Designing a minibinder against a DUF5615 family PIN-like protein

The target was a DUF5615 family PIN-like protein from Anaerolineae. The site combined a helical face with nearby strands and loops, offering both nonpolar and charged side chains.

Target sequence: MSKVKILLDEDVWVGLAEALRENGYDAISVRALNRMGFSDEEQMAFATADNRTILTHNIQDFAPMVADYFERGIPNSGVIVARQFDKGTLLRRTLTLLKSVTSEEMANTLRFV

Starting binder, 89 residues: QKETLTDEEFKEASKLIQKLAKDPDLYDAFIEKVLSDVDDDEEEAAFYMVIVILRKMGKNPNTEEAKRIRKYYEKYILKLLKKLKEFLQ

Predicted complex (target, then binder):
């Protein structure tokens, strides 16, 4: 129903937010929000409050968190994990995923690009 | 290889996971065995997520939330069901 809204984790190329916006998605980086230095849990809480899916390269921290939140019944707006691709590949793979899902479908979900 | 998960298979995987979860040592042994068999971080994370999904949602397989989540994870659920049957034999 609704397009996914995105929050880029601090390890993700900031320019991806601009590229996603040029493609019609509401995307912003934690770097642009000056939220670097917050814990991953704090970023998840912020993202959920703003109905944003986190896109990150940090599978080690975020994948267990999504599973833990799901088991505990703590709502979240989902996480997309991407490997360290070059910028063009990252954009292309992210757009392919975002075209295939809605904001509602990302809720409480872990996806990969 | 089989890629489509039936309702019966989802219910069976859920029952077996919930049975394992009643014995924490056996449950932990199963988790360790499944995760030790993969060398891909994405697959490892997906299997762990599926185990948690089956524990939480297995009694209510026909809710819209359950159907949505099953659609994305169905190949992992099928692989896990095979591992569950092998482990419990």
């Amino acid at each position: 129903m609704s397009k996914v809204k995105i929050l880029l984790d601090e390890d993700v190329w900031v320019g991806l937010a601009e590229a996603l916006r040029e493609n019609g998605y509401d995307a912003i980086s934690v770097r642009a929000l000056n939220r670097m230095g917050f814990s991953d849990e704090e970023q998840m809480a912020f993202a959920t409050a703003d109905n944003r899916t986190i896109l990150t390269h940090n599978i080690q921290d975020f994948a267990p968190m999504v599973a833990d939140y799901f088991e505990r019944g703590i709502p979240n707006s989902g996480v997309i994990v991407a490997r360290q691709f070059d910028k063009g590949t990252l954009l292309r793979r992210t757009l392919t995923l975002l075209k295939s899902v809605t904001s509602e479908e990302m809720a409480n979900t872990l996806r990969f690009v | 290889q089989k890629e489509t998960l039936t309702d019966e298979e989802f219910k069976e995987a859920s029952k077996l996971i919930q049975k394992l979860a009643k014995d924490p040592d056996l449950y932990d042994a199963f988790i360790e065995k499944v995760l030790s068999d993969v060398d891909d971080d994405e697959e490892e994370a997906a299997f762990y997520m599926v185990i948690v999904i089956l524990r939480k949602m297995g009694k209510n397989p026909n809710t819209e939330e359950a159907k949505r989540i099953r659609k994305y994870y169905e190949k992992y659920i099928l692989k896990l069901l095979k591992k569950l049957k092998e482990f419990l034999q």

Every structure and every effect on binding described here was computed by a model, and none was measured.

The binder presented its third and fourth helices to the target. Helix 3 ran from the target's I59 and Q60 toward F70 and E71, while helix 4 lay against the target's E105 and the strand from T109 to R111. Each design was made from the best design so far, initially the starting binder, and compared with it. All replacements were in the binder.

The first design made the replacement D40→W, removing a loop aspartate that formed a salt bridge with the target's R83. It ranked about level with the start and was not kept. The tryptophan rested on the target's A63 and P64, while binder E42 also lost its bridge to R83 and binder D41 left the target. New nonpolar contact may have offset the lost polar ones.

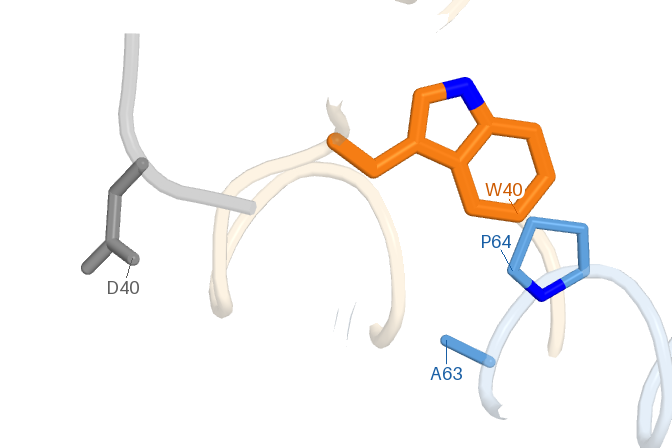
D40→W near the target's A63 and P64, with the old binder laid onto the new pose; close-ups show the old side chain in gray, the new in orange and target residues in blue. Each close-up shows one of several predicted models, with close polar atoms joined by dashes; some don't hold up in repeat predictions, and the text doesn't count them.

Next came I53→M with Y73→T. I53 had touched the target's F70, while Y73 had lain against the target's T109 and hydrogen-bonded to the L110 backbone. The predicted loss was large, and the model could not place the binder with confidence. Threonine is probably too short to make the tyrosine's bond, but the methionine may also have contributed.

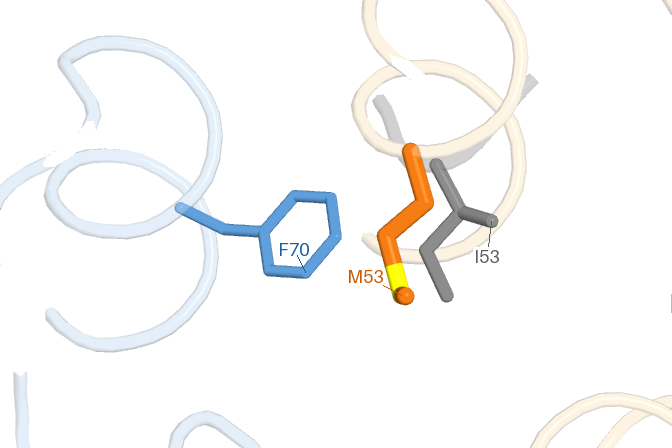
I53→M beside the target's F70, with the variant laid onto the earlier pose.

Another design combined K56→L, at a contact with the target's F70, and R68→K, at a contact with its E105. By the model, it was much less likely to bind. The leucine met F70 and E71, and the lysine stayed against E105 while hydrogen-bonding to the target backbone at E104 and A107. Farther away, the binder lost its salt bridges to R83 and its hydrogen bond to Q60. Those distant losses may have mattered more than the local additions.

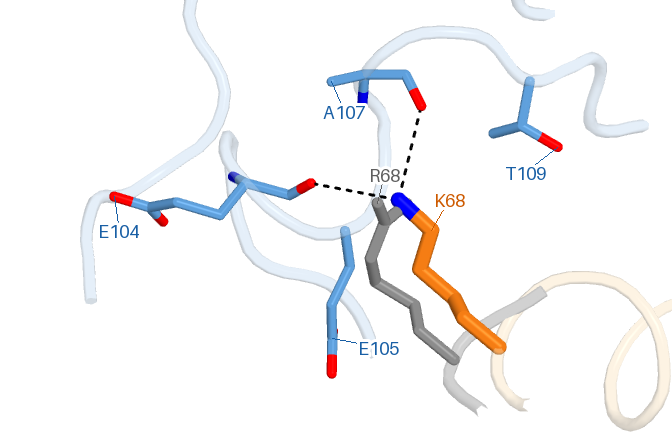
R68→K with the target's E104, E105, A107 and T109.

The replacements R55→H, M57→Y and Y72→E changed residues that had, respectively, paired with the target's E71, touched its F70 and leaned on its R111. This design ranked far lower, with no reliable placement. Histidine is shorter than arginine and mostly uncharged, so a lost salt bridge was one plausible cause among several.

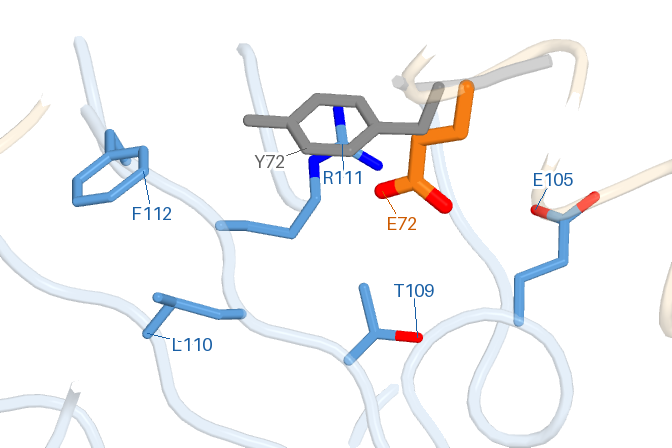
Y72→E near the target's E105 and T109 through F112, with the variant laid onto the earlier pose.

E42→D was then paired with V52→I. E42 had bridged to the target's R83 and lain against F112, and V52 had sat against the target's F70 and E71. The result was a large predicted loss and an uncertain binding position. Aspartate keeps the charge but shortens the reach, and isoleucine adds bulk. Either could have disturbed the fit, although both changes look conservative.

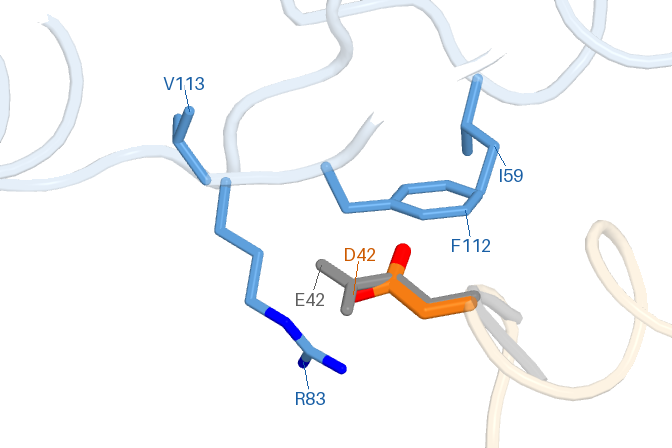
E42→D near the target's I59, R83, F112 and V113, with the variant laid onto the earlier pose.

In the design with A45→Y and Y72→Q, the original alanine had touched the target's I59 and the original tyrosine its R111. Binding became far less likely by the model, which found no dependable arrangement. An alanine in direct contact often leaves little room for a ring, so crowding was a reasonable suspect, though the glutamine was not tested alone.

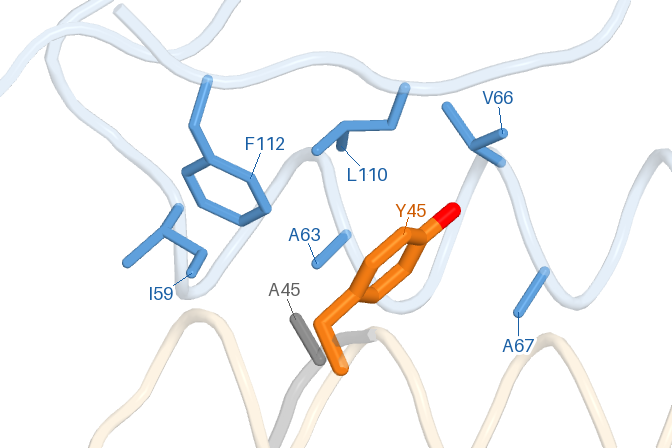
A45→Y among the target's I59, A63, V66, A67, L110 and F112.

The single replacement D41→E lengthened a side chain that touched the target's I59 and hydrogen-bonded to Q60. The ranking was essentially unchanged, and the start remained the best design so far. Glutamate made the same contacts, suggesting that either acid could serve here.

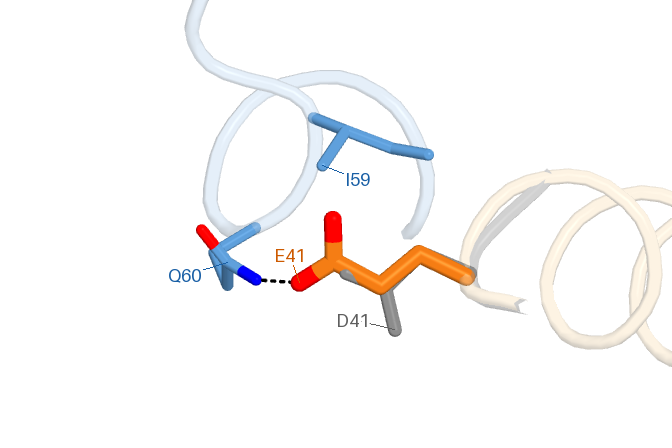
D41→E beside the target's I59 and Q60.

M49→S came with E65→H. M49 had nestled against the target's V66, A67 and F70, whereas E65 only grazed its N108. The design ranked far lower. The binder adopted a different pose, with the serine against the target's F112 and the histidine against P64. Trading a long nonpolar side chain for a small polar one probably removed an anchor, although the histidine's part was unresolved.

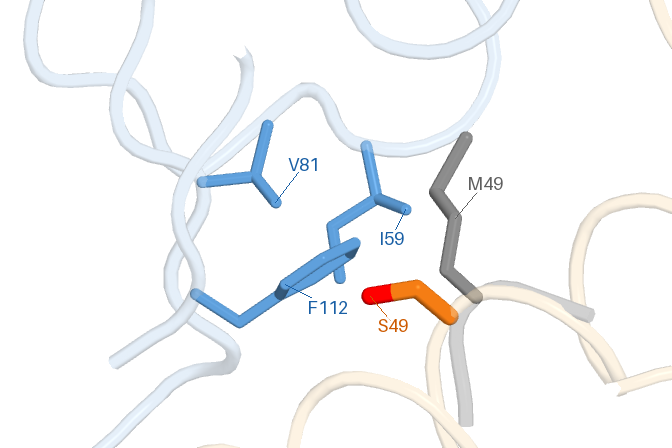
M49→S with the target's I59, V81 and F112, the old binder laid onto the new pose.

The pair E42→V and M49→F revisited the binder's contacts with the target's R83 and F112 and with its V66, A67 and F70. There was no clear predicted gain or loss, so neither was retained. Valine touched the target's I59, R83 and F112 without a salt bridge. Phenylalanine kept V66 and A67 and reached T109 and L110 in place of F70. Added nonpolar contact apparently compensated for what was lost, including binder D41's bond to Q60.

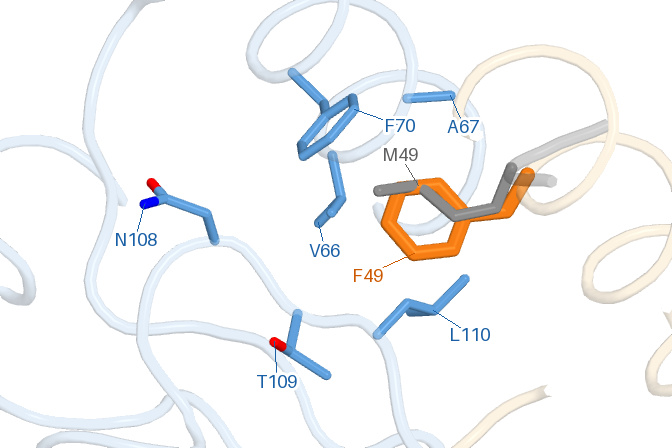
M49→F among the target's V66, A67, F70, N108, T109 and L110.

V52→M and I69→T both altered residues resting on the target's F70, with V52 also touching E71. By the model, this design was less likely to bind. The methionine lay against the target's A67 and E71, the threonine only brushed F70, and the salt bridges to R83 disappeared. Thinner coverage of the F70 ring may have contributed.

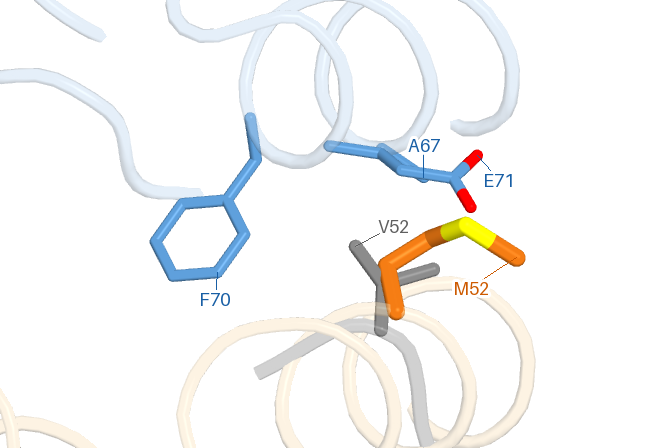
V52→M near the target's A67, F70 and E71.

A further design carried E42→L, V52→K and Y72→F. The old residues had engaged the target at R83 and F112, at F70 and E71, and at R111, respectively. It ranked lower. Leucine touched the target's I59, R83 and F112, lysine formed a salt bridge with E71, and phenylalanine spread across V101, T109 and R111. However, position 42 no longer bridged to R83, position 52 left F70, and binder D41 lost its bond to Q60. The new contacts seemingly did not make up for these.

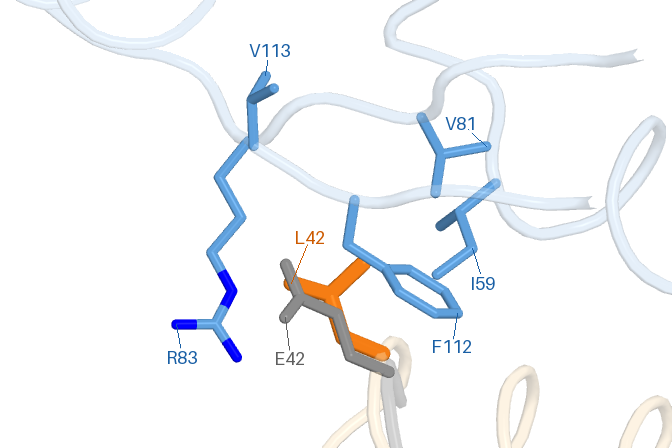
E42→L among the target's I59, V81, R83, F112 and V113.

I53→V and K56→G shortened side chains touching the target's F70, while the accompanying R68→D reversed a charge beside its E105. A large predicted loss followed, with no trustworthy pose. Glycine tends to destabilize helices, and aspartate could repel E105, but the individual effects could not be separated.

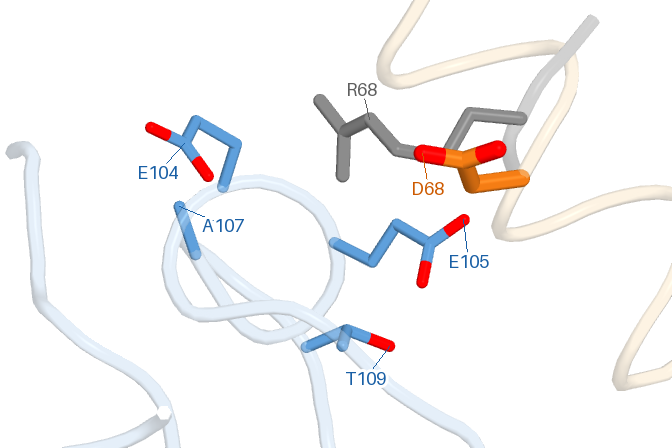
R68→D near the target's E104, E105, A107 and T109.

Y48→M, K56→R and Y72→V replaced residues touching the target's A67, F70 and R111, respectively. This design ranked higher and became the best design so far. The methionine made no consistent target contact, the arginine lay against F70 and hydrogen-bonded to its backbone, and the valine still touched R111. Binder M49 also reached the target's L110, and binder V52 its A67. Removing the bulky rings may have let the helices settle better, though no single replacement could be credited.

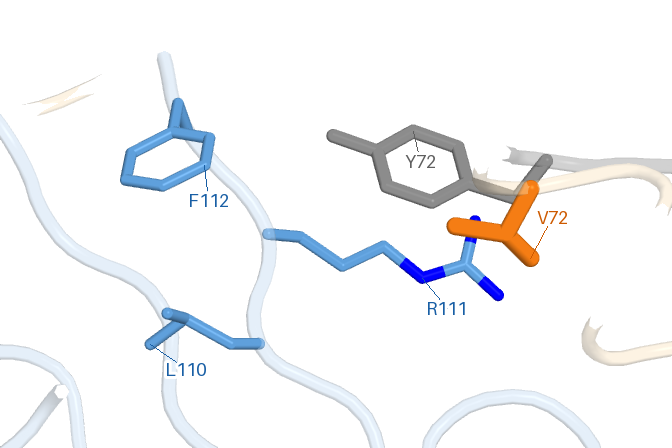
Y72→V beside the target's L110, R111 and F112.

On that background came D41→E and R56→V. D41 now touched only the target's I59, while R56 held F70 through side-chain contact and the backbone bond. The model judged this design more likely to bind, and both replacements were carried forward. Glutamate restored the hydrogen bond to the target's Q60, and valine lay against F70 and E71, so the bond to the F70 backbone appeared dispensable. D41→E had been neutral earlier, but the changed background meant that either replacement could have helped here.

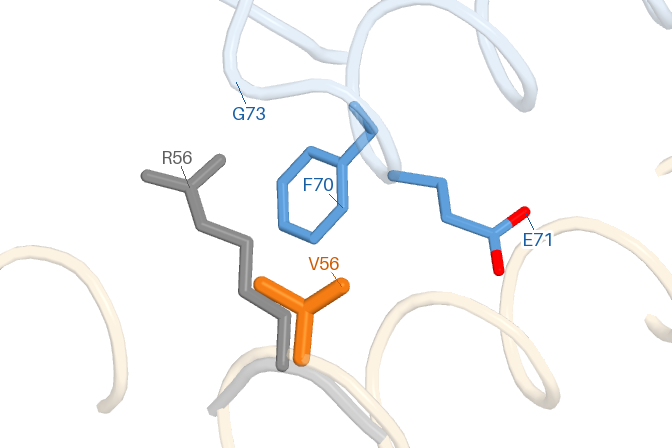
R56→V near the target's F70, E71 and G73.

I53→V was then tried alone, trimming a side chain that touched the target's F70. It gave a predicted gain and was kept. Valine preserved the F70 contact, and binder A45 now also reached the target's F112, perhaps because the helix seated more closely. The same replacement had appeared in a design that ranked far lower, showing how companions or background can hide a useful change.

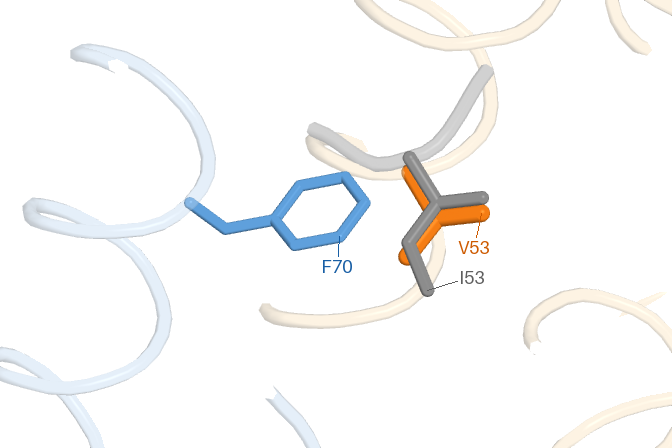
I53→V beside the target's F70.

V38→A changed a loop residue with no lasting target contact, and its partner V52→A shortened a side chain against the target's F70 and E71. The design ranked about the same and was not adopted. A38 remained off the target, A52 touched the target's A67 and F70, and binder M48 and R55 settled against P64 and E71, respectively. Position 52 apparently tolerated a smaller side chain.

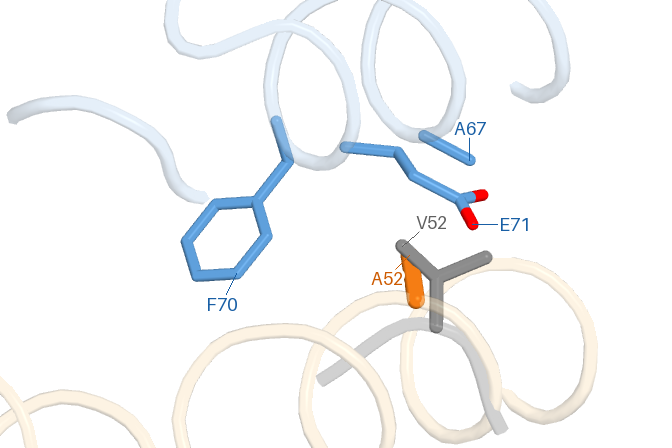
V52→A near the target's A67, F70 and E71.

The best design overall therefore differed from the start by D41→E, Y48→M, I53→V, K56→V and Y72→V. It ranked far higher than the start, with a confidently predicted interface.

Final binder: QKETLTDEEFKEASKLIQKLAKDPDLYDAFIEKVLSDVDDEEEEAAFMMVIVVLRVMGKNPNTEEAKRIRKVYEKYILKLLKKLKEFLQ

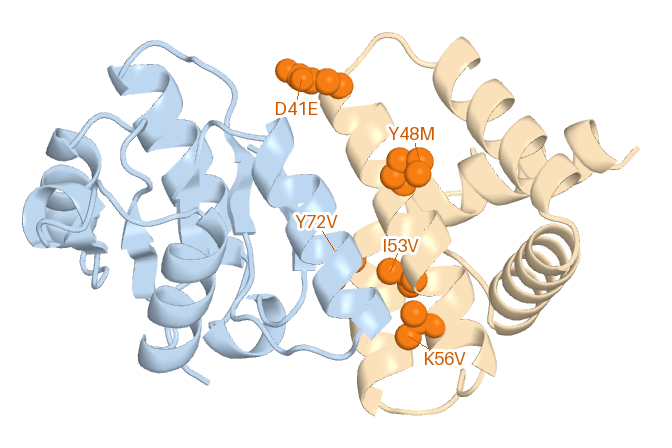
The final complex, with the target in pale blue, the binder in pale orange and side chains that differ from the start as orange spheres.

For this target, the predictions favor a nonpolar cluster around its F70, supplied by binder M49, V52, V53, V56, M57 and I69. Compact side chains suit positions 52, 53 and 56, while position 49 appears to need a substantial nonpolar one against the target's V66 and A67. A small residue at binder 45 fits against the target's I59 and F112, and valine suffices at binder 72 against R111. Around this core, the favored polar contacts join binder E41 to the target's Q60, E42 to R83, R55 to E71, Y73 to the L110 backbone, and R68 to the backbone of E105 and A107, despite the like charge of the target's R111 nearby.

The predictions argue against bulk at binder 45, longer side chains at 52, small polar residues at 49, 69 or 73, glycine at 56 and an acid at 68. These cautions are tentative, because each came from a design with several replacements. Overall, the model favored a close fit around the target's F70 with the surrounding polar contacts intact.